An aspartate stands out among the isoleucines on one exposed helix of the target, the B12-binding domain of the trimethylamine corrinoid protein from Methanosarcina barkeri. A 67-residue minibinder with three helices is modelled against this helix and the strands and loops beside it. All structures and effects described here come from computation, and none has been measured in an experiment.

Target sequence: LGTVAIGTIEGDIHSIGKDIVASMLNIAGFKVVDLGRDVPINTFVEKVKELKPQVVASSALMTTTMVNQIQIEEQLKEAGVRDQVKTMVGGAPVTQDWADKIGADIYGESANDAVAKVKAALNV

Starting binder: SEFIEKNAKQAIKLFKELRPFFKGENRKKYRKAVRNLKKIKKDDSIKAIEDLKKAFQLLADIYKDYW

Predicted structure:
Amino acid sequence: LGTVAIGTIEGDIHSIGKDIVASMLNIAGFKVVDLGRDVPINTFVEKVKELKPQVVASSALMTTTMVNQIQIEEQLKEAGVRDQVKTMVGGAPVTQDWADKIGADIYGESANDAVAKVKAALNV
Amino acid sequence: SEFIEKNAKQAIKLFKELRPFFKGENRKKYRKAVRNLKKIKKDDSIKAIEDLKKAFQLLADIYKDYW
């Protein structure tokens, strides 16, 4: 159905929620490349270049780490690849307003919502 | 197949990590889900995938506030 790269943002070590999302995407038929946790911002960008996924997703569970989701948006633009990928953000402190502010394409409120929105964004 | 086996293993791992969240009547759901995951047969891939989806859905319902 498409490729999704997903990881927990730099500075953040929480993985259980992201693992549930990754698993649900995988069983739904997506190819999921799980980057792990505490994933450096530039690794998200490198994986977009390498894998050319349809979606790159980041999870943040702390207000101090969610600011790094801005850096994913900015570094994708700097690398010239922002337009070839949909970005998704999620995590406890992350809101739709935050996604809108940073320019993310998809806000996943829950694991179920994230899967549904990825399907919708990719017309599958 | 390898896909089904890998996902069943991941589901069991997540159930074990979230076991403290399965309390009261949910303890029966935990035990049944893990038992069913151990019984998954790769010979019936349609049912195996359905069982895996149910298992991951239960995990998502239990841990819904923390992705």

At the start, the binder's first and third helices lie along the target helix from Ile16 to Ile27, which includes that aspartate, Asp19, while the binder's tail reaches the target's strands. Each step makes several replacements in the best binder so far, called the reference, and is compared with it.

Step 1 changes phenylalanine 3 to methionine, glutamine 10 to methionine, glutamate 17 to glutamine and tyrosine 63 to histidine. Phe3 rests on target Asn26 and Ile27, Gln10 grazes target Asp19 and Ser23, Glu17 lies near that same aspartate, and Tyr63 covers target Ile16, Gly17 and Ile20. The result is a predicted gain, and this design becomes the reference. Met3 keeps target Ile27, Met10 meets target Asp19, Gln17 leans on target Ile16, and His63 retains both isoleucines. Binder Asn7 adds a hydrogen bond to target Ser23. Better packing or less charge repulsion may help, but no replacement can be credited alone.

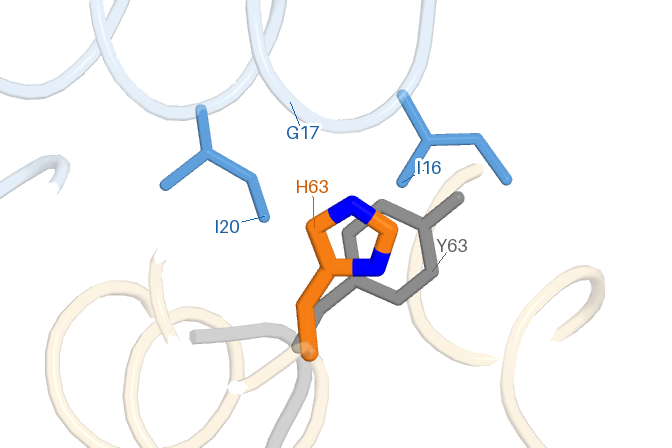
Tyrosine 63 to histidine beside target Ile16, Gly17 and Ile20, with the old side chain gray, the new one orange and the target's residues blue. Only one of the repeated predictions is pictured each time, with dashes for its possible hydrogen bonds; the discussion ignores those that don't recur across predictions.

Step 2 takes histidine 63 to tyrosine and aspartate 65 to asparagine. His63 sits against target Ile16 and Ile20, while Asp65, in the tail, has no lasting contact. Predicted binding is essentially unchanged, and the reference stays. Tyr63 adds target Gly17, and Asn65 brushes target Ala92 and Glu109. Either ring seems able to cover the isoleucines.

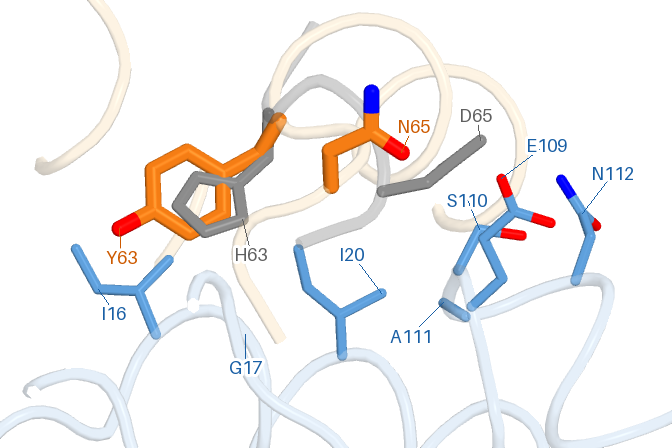
Histidine 63 to tyrosine and aspartate 65 to asparagine, with target Ile16, Gly17, Ile20 and Glu109 through Asn112.

In step 3 the replacements are lysine 42 to proline, in a loop clear of the target, and tyrosine 66 to glutamine, whose ring lies on target Ala92. Neither gain nor loss is predicted, so they are dropped. Gln66 contacts target Leu61 instead, perhaps an even trade.

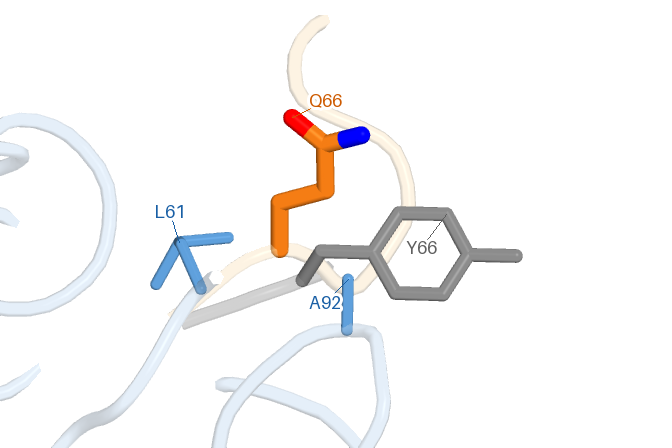
Tyrosine 66 to glutamine near target Leu61 and Ala92.

Step 4 converts glutamine 57, histidine 63 and aspartate 65 to leucine. Gln57 skims target Met24 and Asn112, His63 covers target Ile16 and Ile20, and Asp65 has no partner. A large predicted loss follows. Leu57 and Leu63 keep the same neighbours and Leu65 just reaches target Gly91 and Ala92, but binder Met3 and Gln17 lose their packing. The added hydrophobic surface seems to find little new to bury against, though the contacts hardly explain so large a loss.

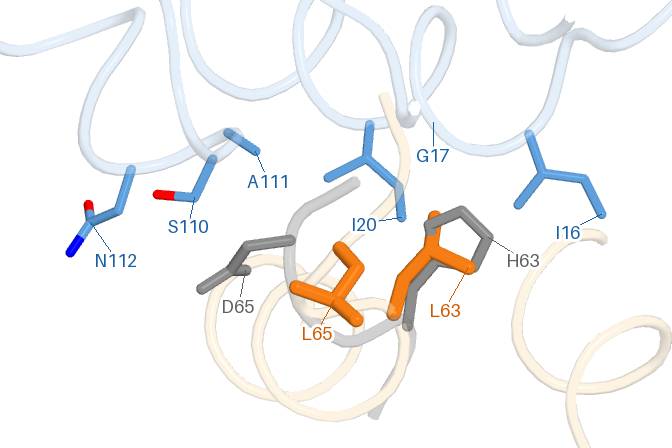
Histidine 63 and aspartate 65 to leucine, with target Ile16, Gly17, Ile20 and Ser110 through Asn112.

Step 5 combines methionine 10 to histidine, leucine 14 to tryptophan, histidine 63 to leucine and tryptophan 67 to histidine. Between them, the first three cover target Ile16, Asp19 and Ile20. Trp67 lodges between the target's helix and strands, among Val21, Met88 and Gly90, with hydrogen bonds to target Ser59 and Gly108. The predicted loss is large, and the binder can no longer be placed reliably. Histidine may be too small and polar for the tryptophan's pocket, though crowding at position 14 could also contribute.

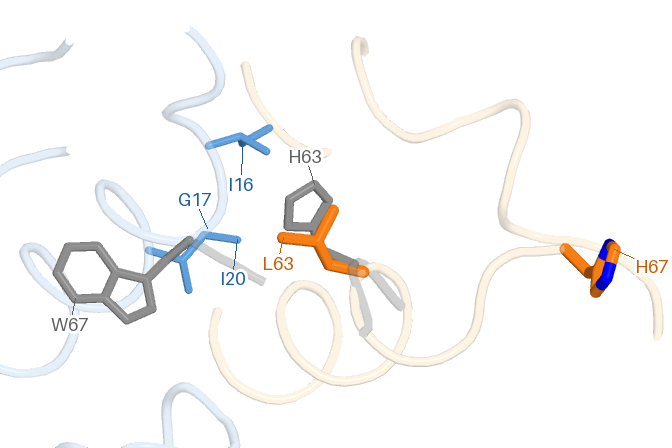
Tryptophan 67 to histidine and histidine 63 to leucine near target Ile16, Gly17 and Ile20, with the old binder overlaid on the new pose.

Step 6 changes leucine 14 to tyrosine, phenylalanine 56 to glutamine, aspartate 61 to asparagine and tryptophan 67 to threonine. Leu14 touches target Ile16, Asp19 and Ile20; Phe56 spans target Ile20, Ser23, Met24 and Ile27; Asp61 grazes target Asn112; and Trp67 fills its pocket. This brings a large predicted loss, with no dependable pose. Removing two large aromatic groups probably strips away much of the hydrophobic interface.

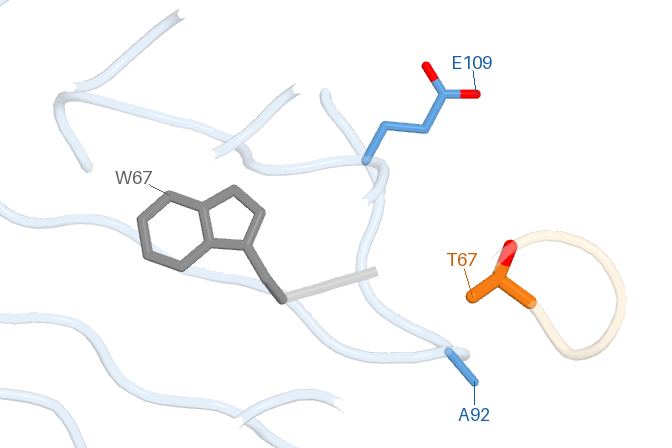
Tryptophan 67 to threonine with target Ala92 and Glu109, the old binder superimposed on the new pose.

Step 7 pairs lysine 9 to arginine with aspartate 65 to asparagine, where neither old residue holds a target contact. The prediction stays level and the reference is kept. Arg9 remains unengaged, and Asn65 skims target Gly91, Ala92 and Glu109. Contacts added elsewhere, including a hydrogen bond from binder Gln57 to target Asn112, apparently count for little.

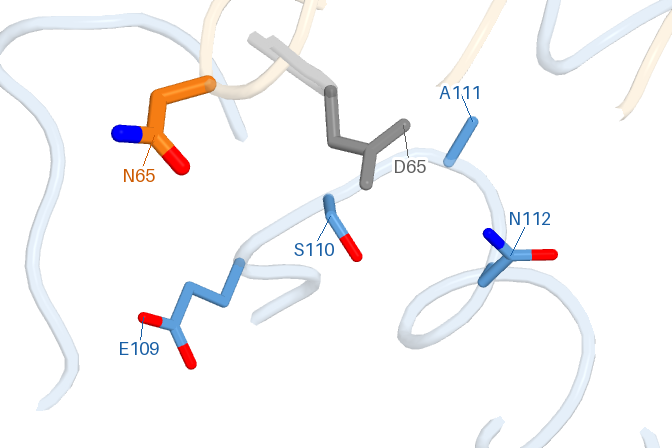
Aspartate 65 to asparagine beside target Glu109 through Asn112.

Step 8 takes glutamine 17 to glutamate, the binder's asparagine 26 to aspartate and aspartate 65 to asparagine. Only Gln17 has a steady partner, target Ile16. There is a slight predicted loss. Glu17 keeps that contact, Asp26 has none, and Asn65 brushes target Glu109 and Ser110. Negative charge near target Asp19 may carry a small cost, even though binder Lys13 now forms a salt bridge with it.

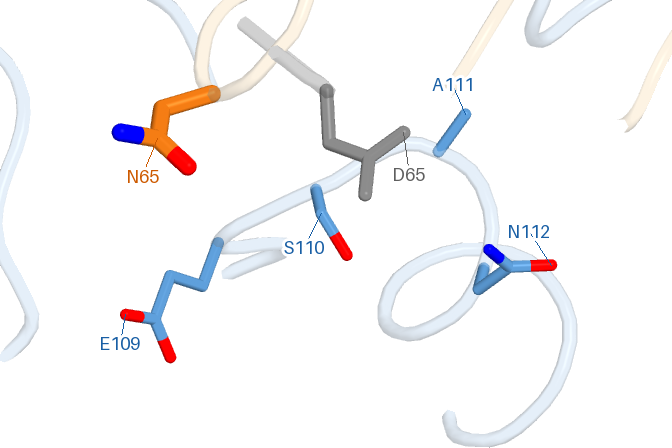
Aspartate 65 to asparagine, shown with target Glu109 through Asn112.

Step 9 brings methionine 3 to leucine, alanine 60 to serine, histidine 63 to tyrosine and tryptophan 67 to phenylalanine. Met3 lies on target Ile27, Ala60 lightly meets target Ile20, Met24, Ala111 and Asn112, His63 covers its isoleucines, and Trp67 occupies the pocket. Together they give a predicted loss. Ser60 hydrogen-bonds to target Asn112 and Tyr63 adds target Gly17, but Leu3 shifts to target Asn26. Phe67, lacking the indole NH, loses the bond to the backbone of target Gly108. Either of these last two changes could be responsible.

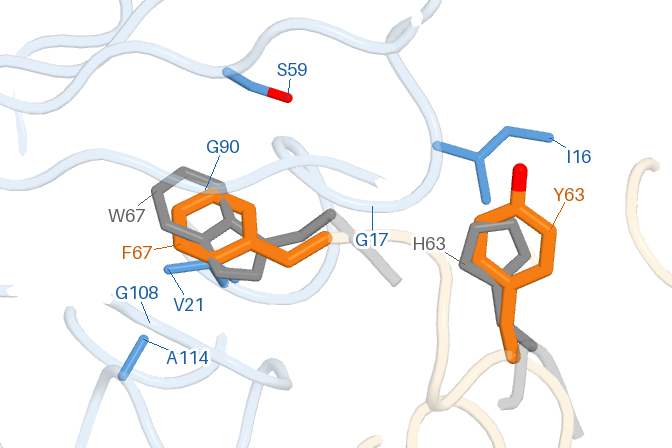
Tryptophan 67 to phenylalanine and histidine 63 to tyrosine, with target residues including Ile16, Val21, Ser59 and Gly108.

Step 10 changes phenylalanine 21 to lysine, lysine 39 to asparagine and aspartate 65 to asparagine, all at positions without stable target contacts. A slight predicted gain makes this the reference. Lys21 and Asn39 stay off the target, Asn65 grazes target Glu109 and Ser110, and binder Tyr66 picks up target Leu61. The contacts leave the gain unexplained, since similar ones appear in steps 7 and 8.

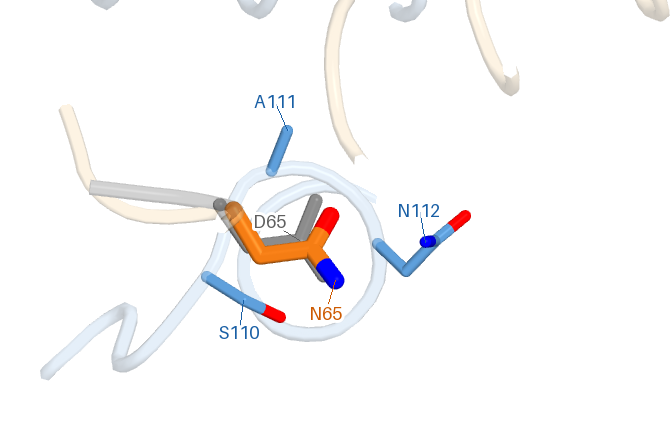
Aspartate 65 to asparagine next to target Ser110, Ala111 and Asn112.

In step 11 the replacements are glutamine 17 to glutamate, valine 34 to isoleucine and asparagine 65 to aspartate. Gln17 rests on target Ile16, Val34 is outside the interface, and Asn65 skims target Glu109 and Ser110. Predicted binding hardly moves, and none is retained. Glu17 and Asp65 only brush target Ile16 and Glu109 respectively, and Ile34 makes no contact. Any charge penalty at position 17 therefore seems small.

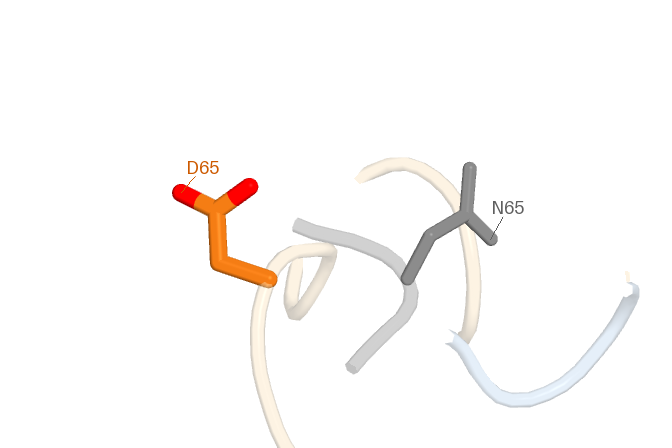
Asparagine 65 to aspartate, with the old binder overlaid on the new pose and no target residue near enough to draw.

Step 12 joins glutamine 17 to glutamate with histidine 63 to tyrosine. Both old residues touch target Ile16, and His63 also meets target Ile20. The outcome is a predicted tie, leaving the reference in place. Glu17 loosens its contact, while Tyr63 adds target Gly17. As both restore starting residues, the gain in step 1 may owe more to the methionines.

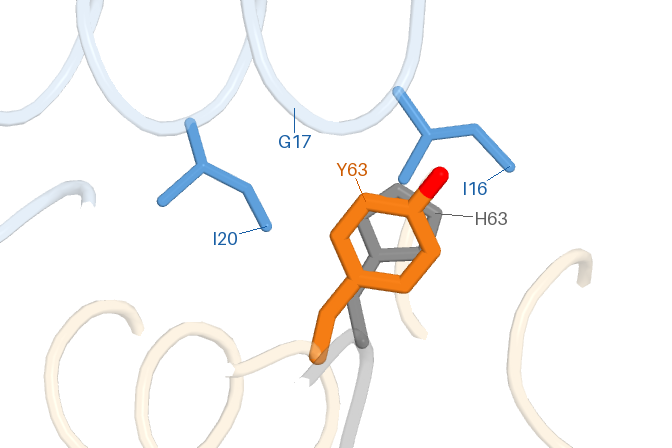
Histidine 63 to tyrosine against target Ile16, Gly17 and Ile20.

Step 13 changes asparagine 7 to tyrosine, glutamine 17 to valine, leucine 18 to tyrosine and tryptophan 67 to histidine. Asn7 hydrogen-bonds to target Ser23 and Asn26, Gln17 and Leu18 lean on target Ile16, and Trp67 sits in the pocket. A large loss is predicted, and the pose is too uncertain to read. Histidine at position 67 is again a suspect, although the bulky tyrosines may also disturb the fit of the first helix.

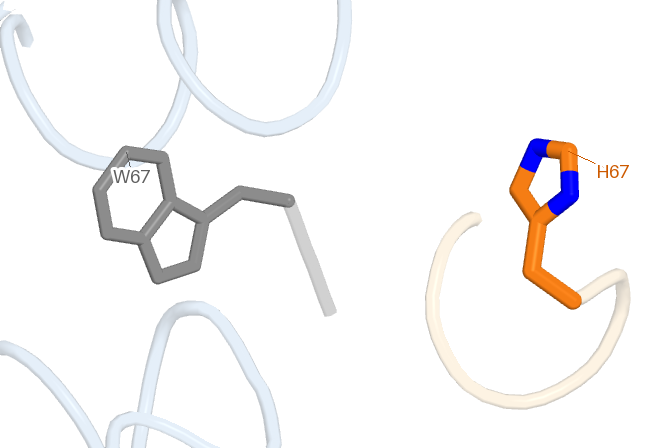
Tryptophan 67 to histidine, with the old binder superimposed on the new pose and no target residue within drawing range.

Step 14 takes methionine 3 to isoleucine, histidine 63 to tyrosine and asparagine 65 to aspartate. Met3 contacts target Ile27, His63 covers target Ile16 and Ile20, and Asn65 grazes target Glu109 and Ser110. The design shows a predicted loss. Ile3 only skims target Asn26, Tyr63 adds target Gly17, and Asp65 disengages, while binder Gln17 and Leu59 lose their packing. The other two replacements are tolerated in steps 11 and 12, so the likeliest cause is that branched isoleucine lacks methionine's reach.

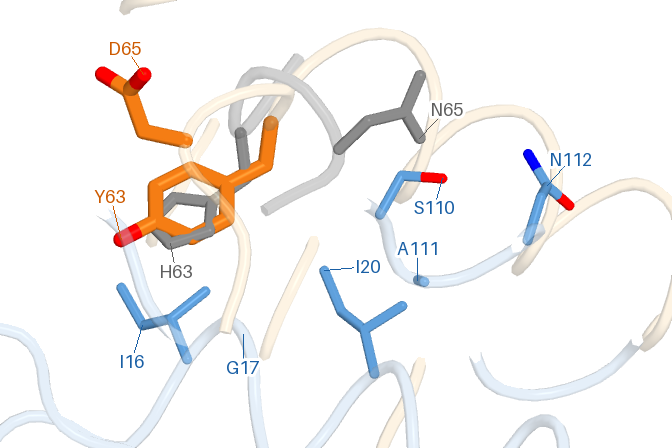
Histidine 63 to tyrosine and asparagine 65 to aspartate, with target Ile16, Gly17, Ile20 and Ser110 through Asn112.

Step 15 pairs aspartate 51 to isoleucine with tyrosine 66 to glutamine. Asp51, in the third helix, has no target partner, and Tyr66 lies on target Leu61 and Ala92. The pair yields a slight predicted gain and is carried into the reference. Ile51 stays clear of the target, and Gln66 merely brushes target Gly17 and Ala92, so their own contacts offer no explanation. The tail may settle differently, since binder Asn65 in this design lies against target Ser110 and hydrogen-bonds to target Ala111 and Asn112.

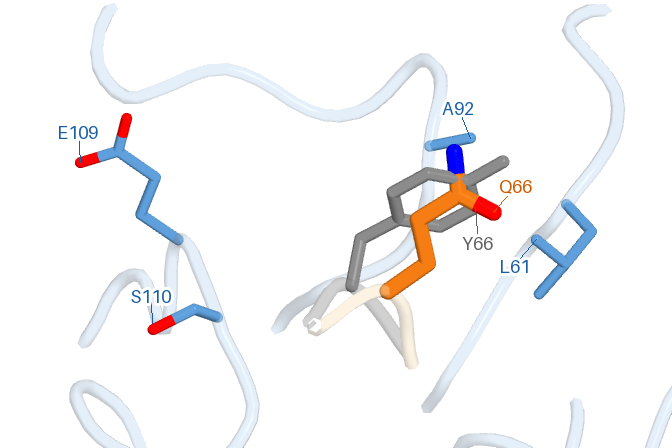
Tyrosine 66 to glutamine among target Leu61, Ala92, Glu109 and Ser110.

Step 16 combines asparagine 7 to histidine, methionine 10 to glutamine and tryptophan 67 to phenylalanine. Asn7 bonds to target Ser23 and Asn26, Met10 rests on target Asp19, and Trp67 fills the pocket. The result is a predicted loss. His7 preserves both hydrogen bonds, but Gln10 makes only glancing contact, Phe67 lacks the bond to target Gly108, and binder Met3 leaves target Ile27. Weaker contacts at both ends of the binder may add up.

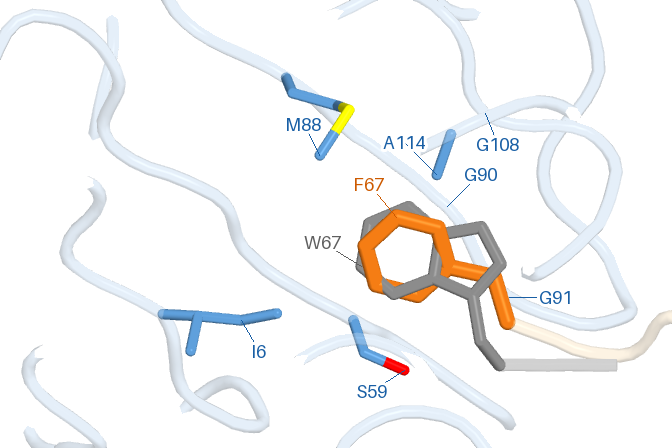
Tryptophan 67 to phenylalanine, with target residues including Ile6, Ser59, Met88 and Gly108.

Step 17 repeats asparagine 7 to histidine and tryptophan 67 to phenylalanine, now with asparagine 65 to aspartate and glutamine 66 to tyrosine. Asn7 and Trp67 start as before, Asn65 engages target Ser110 through Asn112, and Gln66 grazes target Gly17 and Ala92. Predicted binding roughly matches the reference, which stays. His7 keeps its bonds, Asp65 just reaches target Glu109, and Phe67 gains a backbone hydrogen bond with target Gly91. Tyr66 bonds to the backbone of target His14 and covers target Leu61, Gly91 and Ala92. These additions, or the retained Met10, may offset the smaller ring in the pocket.

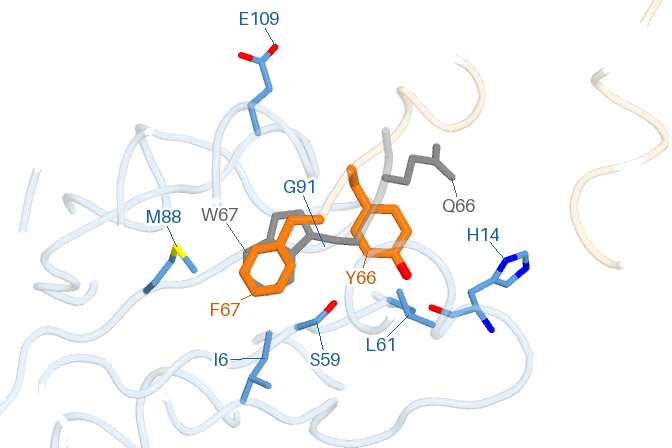
Tryptophan 67 to phenylalanine and glutamine 66 to tyrosine, with target residues including His14, Ser59, Leu61 and Met88.

Step 18 changes leucine 52 to isoleucine and phenylalanine 56 to aspartate. Both old residues touch target Ile27, and Phe56 also covers target Ile20, Ser23 and Met24. The prediction is a large loss, with no trustworthy placement of the binder. Burying a carboxylate against this mostly hydrophobic patch is probably the main cost, though the milder replacement is not tested separately.

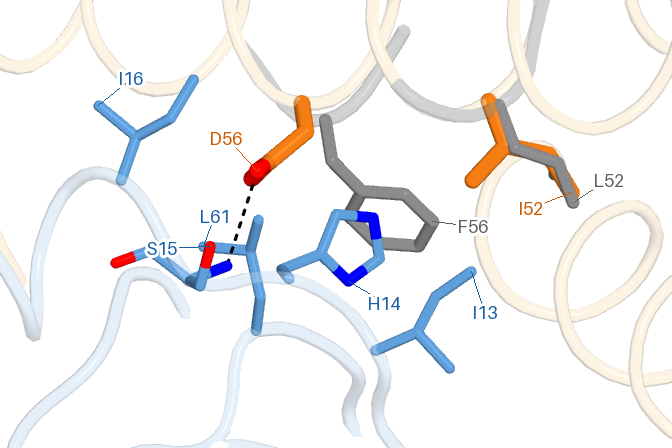
Phenylalanine 56 to aspartate and leucine 52 to isoleucine, with target Ile13 through Ile16 and Leu61, and the old binder overlaid on the new pose.

Step 19 takes glutamine 17 to isoleucine, lysine 53 to methionine and asparagine 65 to leucine. Gln17 meets target Ile16, Lys53 lies on target Ile27, and Asn65 bonds to target Ala111 and Asn112. A predicted loss results. Met53 keeps its contact, but Ile17 loosens and Leu65 comes away, while binder Leu14 and His63 shed some packing. Leucine cannot replace the amide's hydrogen bonding, which may matter alongside the looser fit on the target helix.

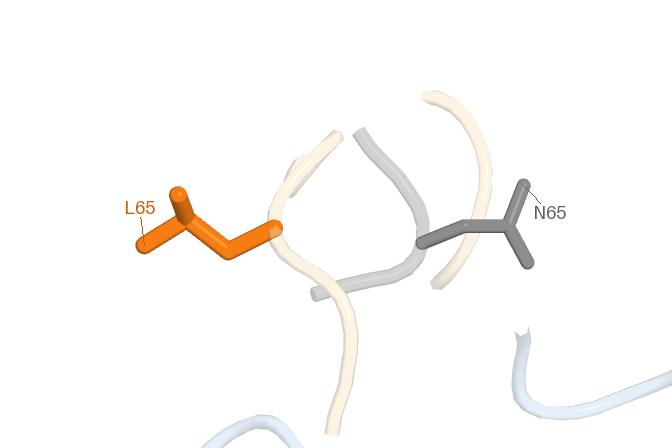
Asparagine 65 to leucine, with the old binder laid over the new pose and no target residue close enough to show.

The best design is the one from step 15, which carries the replacements of steps 1, 10 and 15. It shows a large predicted gain over the start, and its interface is modelled with confidence.

Final binder: SEMIEKNAKMAIKLFKQLRPKFKGENRKKYRKAVRNLKNIKKDDSIKAIEILKKAFQLLADIHKNQW

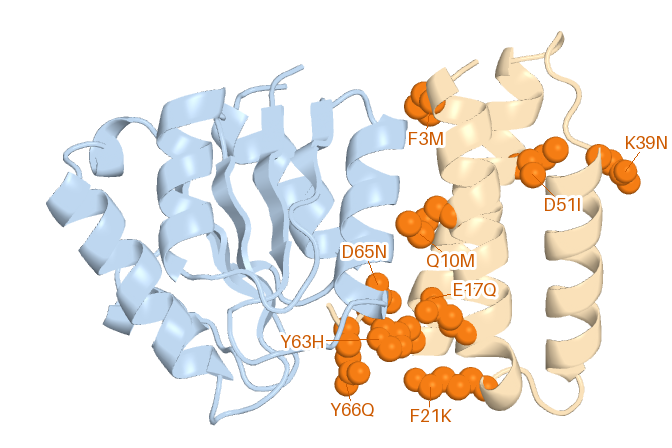
The whole final complex, with the target pale blue, the binder pale orange and the side chains that differ from the start as orange spheres.

The predictions favor a binder with two aromatic anchors. Trp67 fills the pocket between the target's helix and strands and bonds to target Ser59 and Gly108, while Phe56 covers target Ile20, Met24 and Ile27. Every design with a smaller polar residue at either position shows a large predicted loss, though always alongside other replacements. Phenylalanine at position 67 holds level in only one of its three settings.

Around the anchors, the predictions favor long, flexible methionines at binder positions 3 and 10, a hydrogen-bonding side chain at 7 for target Ser23 and Asn26, and histidine or tyrosine at 63 over target Ile16 and Ile20. The best design also keeps leucines at 14 and 18, a neutral glutamine at 17 and polar residues at 65 and 66. The things to avoid appear to be leucine or isoleucine at 3, bulky aromatics at 14 and 18, leucine at 63 or 65, and above all a small polar or charged side chain in place of either anchor.